# Antibody Fv variants against a single-stranded DNA-binding protein

The target is a single-stranded DNA-binding protein from leotiomyceta.

Target sequence: MTTMMRPMFRRAFSTTPRPNLARMQVIGRLGAEPELVATSTGKELVRYVVASSYGPSDDRKTSWFRVASFAEGGARDFLLSLQKGTLIHLDADARMSSYDDAEGQKKSNLSLVQRSIEILARPKGASAESEDAVPEKAGASA

Starting Fv, numbered sequentially along each chain: VH: QVQLVQSGAEVKKPGASVKVSCKAFGYTFTKYFIHWVRQAPGQGLEWVGWIYPKNGIANYAQKFQGRVTMTRDTSISTAYMELSRLRSDDTAVYYCARPTRGSFYLDIWGQGTMVTVSS VL: DIQMTQSPSSVSASVGDRVTIACRASESIDNYLNWYQQRPGKAPQLLIYAASNLASGVPSRFSGSGSGTDFTLTINSLQPEDFATYYCQQYYSDPYTFGGGTKLEIK

Here is the predicted structure of the unmutated complex.
């Protein structure tokens, strides 16, 4: 289903409650092939890491975002077929959790749960003939 | 040359177990799921589950949960399905099948293994 | 679980006829639908993937259409080798359920 946006005038009131929302969008490259894993409770999911670089060309910094996806069926298999270095757009739910480190100090951890993923570019030098995957998405979010 | 070859027919009594093997040829075994599908005589196809050979993670249809175990041996490119506490309505041909990478359509099927459960 | 309903359960037709087989999902599966052909005594063979794409080697007389919940397999100008049983299957979510099958018989 293709939805064409039209400009919408919205009035935002500072006193209006907002729904709880913590979302993050990341454009970056996969740090490795995504992996199918099982949790300690036996639920399966796909984990991957997205590298997002910034800074001047002579002092590049990289942020690494760990992502969990609960995609099932064909969407799960599609994720598992992606190669290291694939450029993607990720839309995710973001959670900060607290834990105590080995020294008893409180630390924070960012957890991302995939809502959607879109492929922007294949990695440089990637071989296309080794994969039989045909993207099934046409015109909607990937 | 890509193919899946299954073990031979089995005849079992109710209450027993059966273990069906599925040997893969002509492709990288660890890169593709293996699905198991069964078909009772004169009936339709029924999905049993899948295994991911790279790490052995498996997913089973609820109907078979607790009775089915899927395993693999990557050194001989072979997947296994074991069904325990057999009943007469487990009589079926059991197929293994490989999907394409990146989607779940099953493009390579084994020849099937007939399992007959009779008292 | 997503239920897949095929209709009709059987159809009689002659060589040269056009046949249409329907498959309905109990909830939206986008285009995550496959069609398989099974000849008697043989393993199923993939015909159509992602609702409308012909698998390699499948004759162009086969076509698939649909998205969401309603899907159709069409066979134009039936040939003798097309008399078989046809199954749809969703792969949108676990478990990957099949339709009940449609047996295509010679009239």
């Amino acid at each position: 289903m293709t939805t064409m946006m039209r400009p919408m005038f919205r009035r935002a009131f500072s006193t209006t409650p907002r729904p709880n929302l913590a979302r993050m969008q990341v454009i970056g490259r996969l740090g490795a092939e995504p992996e199918l894993v099982a949790t300690s409770t036996g639920k399966e999911l796909v984990r991957y890491v997205v590298a997002s670089s910034y800074g001047p060309s002579d002092d590049r910094k990289t942020s690494w975002f760990r992502v969990a996806s609960f995609a099932e069926g064909g969407a799960r298999d599609f994720l598992l077929s992606l190669q290291k270095g694939t450029l993607i757009h990720l839309d995710a739910d973001a959670r900060m959790s607290s834990y105590d480190d080995a020294e008893g100090q409180k630390k924070s951890n960012l957890s991302l749960v995939q809502r959607s993923i879109e492929i922007l570019a294949r990695p440089k030098g990637a071989s296309a003939e080794s994969e039989d995957a045909v993207p099934e998405k046409a015109g909607a979010s990937a | 040359q890509v193919q899946l070859v299954q073990s031979g027919a089995e005849v079992k009594k109710p209450g027993a177990s059966v273990k069906v093997s599925c040997k893969a040829f002509g492709y990288t075994f660890t890169k593709y799921f293996i699905h198991w599908v069964r078909q009772a005589p004169g009936q339709g196809l029924e999905w049993v589950g899948w295994i991911y050979p790279k790490n052995g993670i498996a997913n089973y249809a609820q109907k078979f949960q607790g009775r089915v175990t899927m395993t693999r041996d990557t050194s001989i490119s072979t997947a296994y399905m074991e069904l325990s506490r057999l009943r007469s309505d487990d009589t079926a041909v059991y197929y293994c099948a490989r999907p394409t990478r990146g989607s779940f359509y099953l493009d390579i099927w084994g020849q099937g293994t007939m399992v007959t459960v009779s008292s | 679980d997503i239920q897949m309903t095929q209709s009709p359960s059987s159809v009689s037709a002659s060589v040269g006829d056009r046949v249409t087989i329907a498959c309905r999902a109990s909830e939206s599966i986008d285009n995550y639908l496959n069609w398989y052909q099974q000849r008697p005594g043989k393993a199923p063979q993939l015909l159509i993937y992602a609702a409308s794409n012909l698998a390699s080697g499948v004759p162009s007389r086969f076509s698939g259409s649909g998205s969401g919940t309603d899907f159709t397999l069409t066979i134009n100008s039936l040939q003798p080798e097309d008399f078989a049983t046809y199954y749809c299957q969703q792969y949108y979510s676990d478990p990957y359920t099949f339709g009940g099958g449609t047996k295509l018989e010679i009239k």

All structures and changes in binding described here are computed, not measured.

## Trial 1. Light Y92->K and D94->E

Light Y92->K with D94->E, both in CDR-L3, is flagged for a large predicted affinity loss against the starting design, which remains the reference. In the reference, light Y92 only grazes target E72 and G73. Light D94 forms a salt bridge with target R76 and hydrogen-bonds through its backbone to E72, despite lying near the negative charges of target E44 and E72. The variant cannot be placed reliably, so its contacts are unknown, but the longer glutamate may fit poorly among these charges.

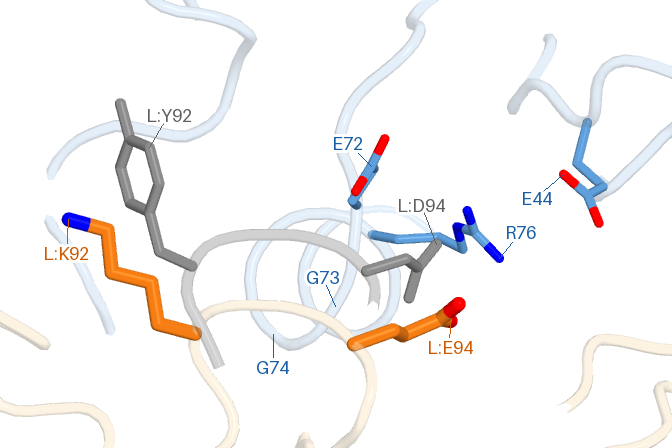
Light D94->E and Y92->K near target E44, E72, G73, G74 and R76, with old side chains gray, new ones orange and target residues blue. Throughout, dashed lines are the polar contacts of just the one model drawn; the text counts only contacts that most of the models share.

## Trial 2. Heavy Y105->G and light Y91->F

The variant with heavy Y105->G and light Y91->F is expected to show stronger binding than the reference. Heavy position 105, in CDR-H3, makes no stable target contact before or after. Light F91 keeps the backbone hydrogen bond to target G74 but loses the packing there. Elsewhere, heavy K31 gains a salt bridge with target E129, and light Y32 meets target A75, perhaps because the loops settle differently. Both mutations carry forward.

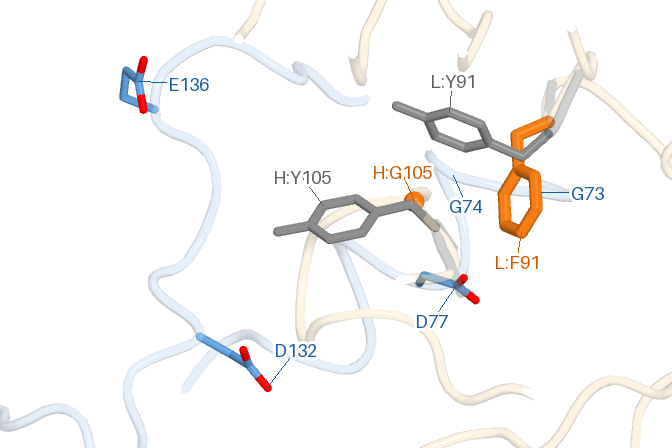
Light Y91->F and heavy Y105->G with target G73, G74, D77, D132 and E136.

## Trial 3. Light D30->S and D94->T

The light D30->S, D94->T variant is predicted to bind the target far worse and is set aside. Light D30, in CDR-L1, has no persistent contact, whereas the light D94 backbone bonds to target E72. Again no reliable bound arrangement emerges. Both large losses involve replacing light D94, which suggests that aspartate matters there, although neither trial isolates it.

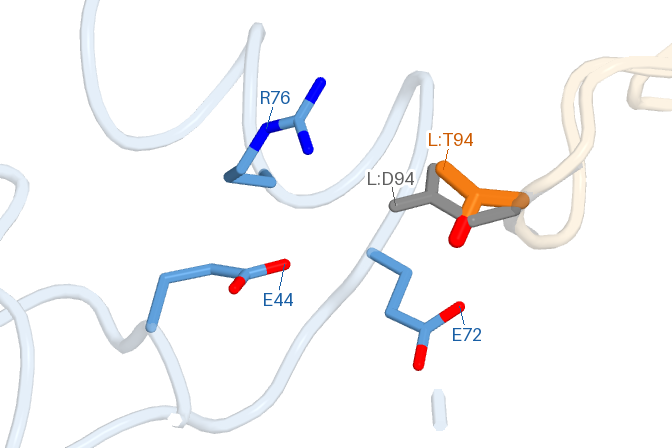
Light D94->T, overlaid on the reference pose, with target E44, E72 and R76.

## Trial 4. Heavy Y52->W and D107->G

If heavy Y52->W with D107->G is tested, it is predicted to come out ahead of the reference. In CDR-H2, tryptophan lies against target L36 and L80 as tyrosine does, offering these leucines a broader hydrophobic face. In CDR-H3, glycine removes a negative charge near target D132, plausibly easing repulsion. The binder shifts, separating heavy T100 from target D132 and heavy R101 from target S81. Either mutation could explain the gain, and both enter the reference.

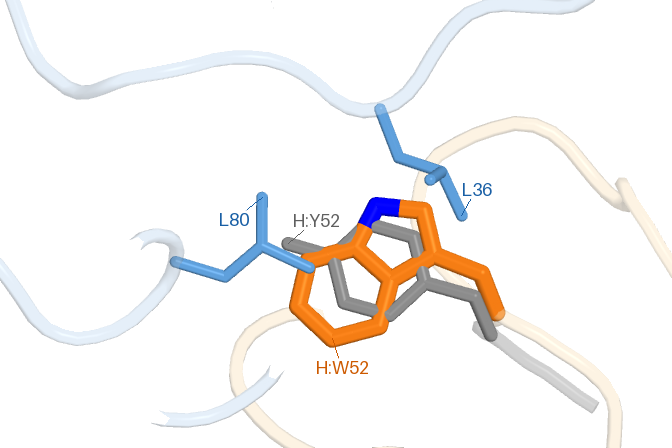
Heavy Y52->W with target L36 and L80.

## Trial 5. Heavy W52->Y and light Y92->K

If the binder undergoes heavy W52->Y and light Y92->K, its complex is expected to form about as readily, so the reference stands. Heavy Y52 retains target L36 but loses L80, while light K92 only brushes target E72 to G74. Heavy T100 regains target D132, and light Y96 loses its hydrogen bond to target G73. The apparent tolerance of light K92 further implicates light D94->E in trial 1.

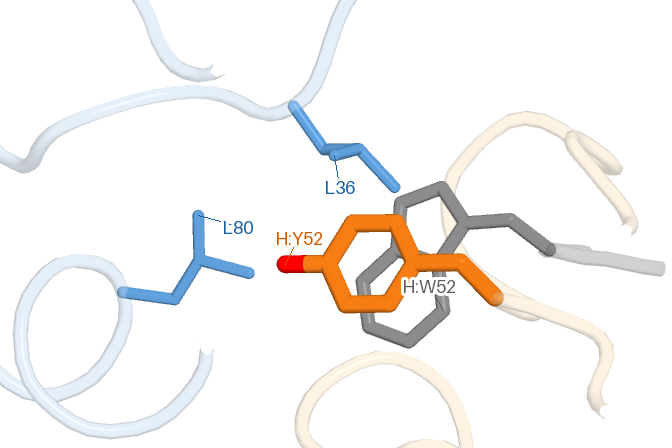
Heavy W52->Y with target L36 and L80.

## Trial 6. Light Y32->Q and Y96->S

Light Y32->Q with Y96->S is flagged as making little difference to predicted affinity and is not retained. Light Q32, in CDR-L1, barely reaches target G74, where tyrosine packs. Light S96 gives up hydrogen bonds to target R76 and the G73 backbone, along with packing against G73. The binder moves and light F91 meets target G73, which may compensate.

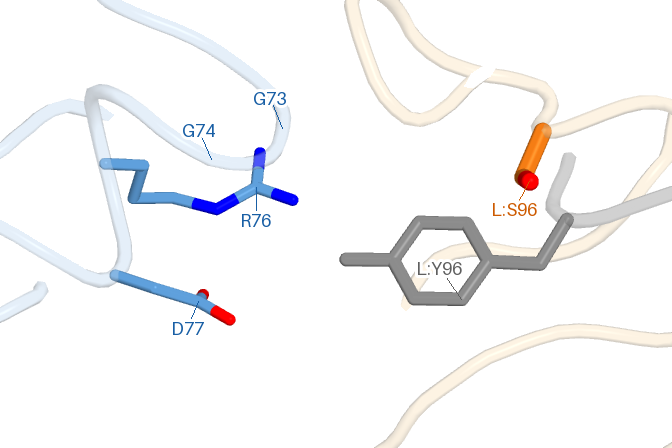
Light Y96->S with target G73, G74, R76 and D77.

## Trial 7. Light F91->Y and S93->K

The light F91->Y, S93->K variant is expected to show stronger binding and becomes the reference. Restored light Y91 rests against target G74 and keeps its backbone hydrogen bond. Light K93 contacts target E72 as serine does, and its positive charge may suit that acidic neighbor, although no salt bridge appears. The binder shifts, and light Y96 loses both hydrogen bonds, again suggesting that they are dispensable.

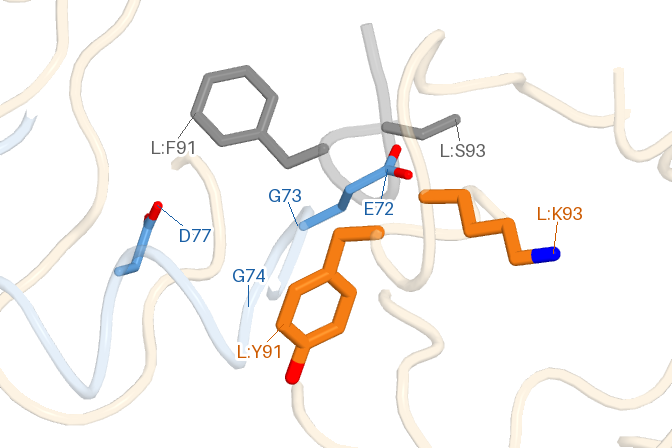
Light F91->Y and S93->K with target E72, G73, G74 and D77.

## Trial 8. Heavy T28->N and F104->N

The heavy T28->N, F104->N variant is predicted to bind worse than the reference and is dropped. Heavy position 28, in CDR-H1, has no lasting contact in either form. Heavy F104, in CDR-H3, lies against D77, F78 and S81 on a target helix, whereas the smaller, polar asparagine only skims the surface. Lost ring packing is the likely cause, despite new hydrogen bonds from light Y96 to target R76 and D77.

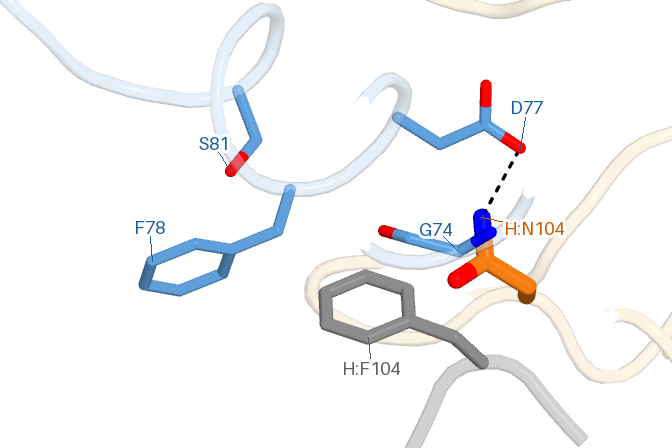
Heavy F104->N with target G74, D77, F78 and S81.

## Trial 9. Heavy T28->H and R101->H

If heavy T28->H with R101->H is tested, it is expected to finish level with the reference, which is kept. Heavy H28 makes no stable contact. In CDR-H3, heavy H101 preserves packing against target E131 as the binder moves. Arginine's hydrogen bond to the target S127 backbone gives way to one from histidine's backbone to target D132, apparently an even exchange.

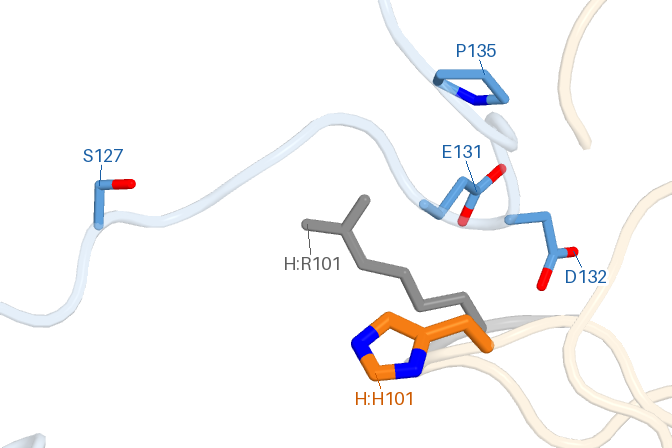
Heavy R101->H with target S127, E131, D132 and P135.

## Trial 10. Heavy Y27->L and N55->W

With heavy Y27->L and N55->W, the complex is predicted to form less readily, and the reference stays. Heavy position 27 has no steady partner either way. Heavy N55, in CDR-H2, hydrogen-bonds to the backbone of target L36 in a strand, whereas the bulky tryptophan bonds to target E35. The binder shifts, and light D94 loses its bond to target E72. These losses appear to outweigh gains that include a salt bridge between heavy K54 and target E35.

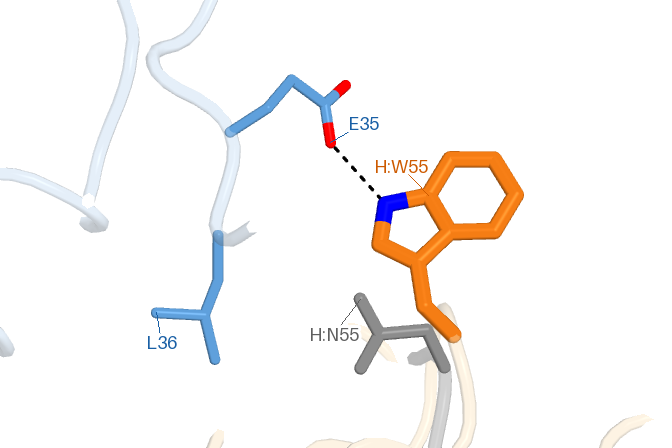
Heavy N55->W with target E35 and L36.

## Trial 11. Light Y32->T and K93->E

Light Y32->T with K93->E is flagged for a predicted affinity loss and is not adopted. Light T32 loses the packing against target G74. Light E93 still touches target E72 but now places like charges together. In the shifted complex, light Y96 recovers its hydrogen bonds while light D94 loses its bond to target E72. Repulsion is a plausible cause, though it cannot be separated from the lost packing.

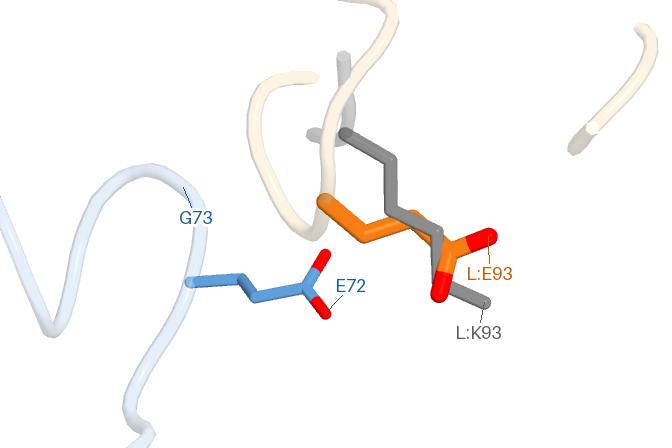
Light K93->E with target E72 and G73.

## Trial 12. Light Y92->N and Y96->Q

The light Y92->N, Y96->Q variant is expected to show binding on par with the reference, which remains in place. Light N92, like tyrosine, only grazes target E72 and G73. Light Q96 trades packing against target G73 for glancing contact with G73 and R76 as the binder shifts. Neither ring seems essential.

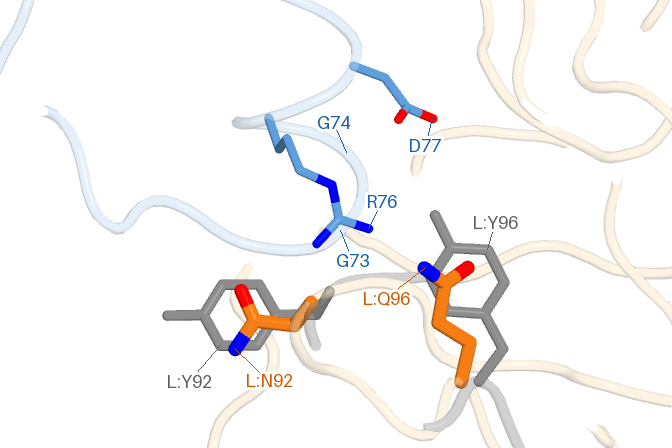
Light Y96->Q and Y92->N with target G73, G74, R76 and D77.

## Trial 13. Heavy W52->V and G107->W

The heavy W52->V, G107->W variant is predicted to bind worse than the reference and is discarded. Heavy V52 scarcely reaches target L36 and loses L80, while heavy W107 gains packing against target A133, V134 and P135. The binder moves, and heavy F33, in CDR-H1, loses target L36, R76 and D77. The new contacts, including those of heavy S103 and light Y96, seemingly cannot replace aromatic packing around the leucines.

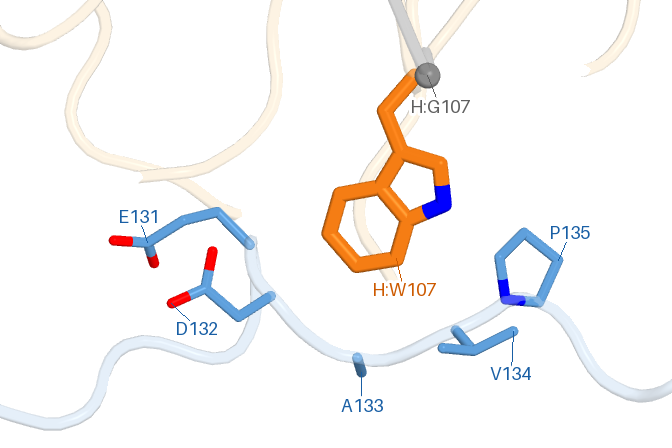
Heavy G107->W, with the reference binder overlaid on the new pose, beside target E131 to P135.

## Trial 14. Heavy T28->Y and I108->H

If heavy T28->Y with I108->H is tested, it is predicted to come out level with the reference, so neither is kept. The binder shifts and heavy Y28 reaches target P135, while heavy position 108, in CDR-H3, still has no stable contact. The added packing brings no evident benefit.

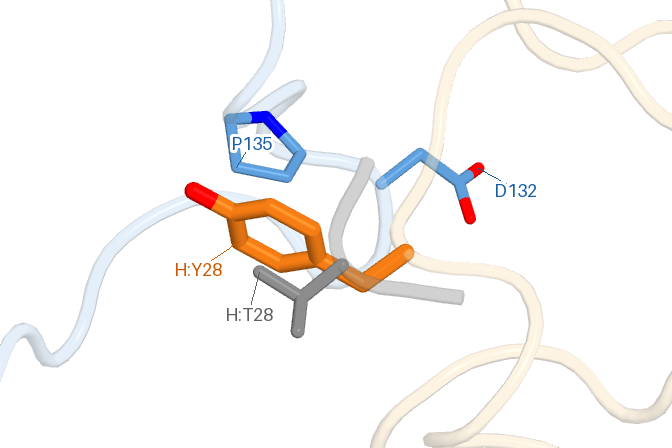
Heavy T28->Y with target D132 and P135.

## Final design and target preferences

The best design is the trial 7 variant, predicted to bind far better than the start. It carries heavy Y52->W, Y105->G and D107->G, plus light S93->K.

Final Fv: VH: QVQLVQSGAEVKKPGASVKVSCKAFGYTFTKYFIHWVRQAPGQGLEWVGWIWPKNGIANYAQKFQGRVTMTRDTSISTAYMELSRLRSDDTAVYYCARPTRGSFGLGIWGQGTMVTVSS VL: DIQMTQSPSSVSASVGDRVTIACRASESIDNYLNWYQQRPGKAPQLLIYAASNLASGVPSRFSGSGSGTDFTLTINSLQPEDFATYYCQQYYKDPYTFGGGTKLEIK

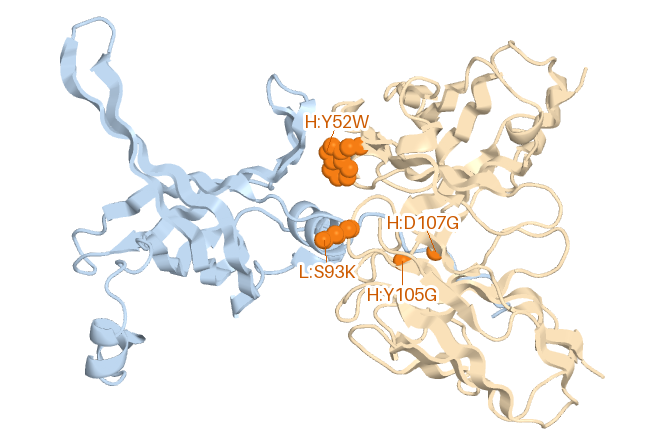
The final complex, with the target pale blue, the binder pale orange and side chains that differ from the start as orange spheres.

The predictions favor aromatic side chains at heavy 52, against target L36 and L80, and at heavy 104, against the helix. Heavy F33, W50 and I57 also surround target L36, although none is varied. Heavy N55 and light Y91 supply hydrogen bonds to the target backbone. Near target E72 and R76, the favored pair is lysine at light 93 and aspartate at light 94, while glycines at heavy 105 and 107 accompany gains. Heavy 28 and 101 and light 92 and 96 appear more tolerant.

Because the mutations come in pairs, these assignments are inferences. The predictions weigh against replacing light D94, even with glutamate, placing an acid at light 93, enlarging heavy 55, or exchanging the rings at heavy 52 and 104 for small side chains.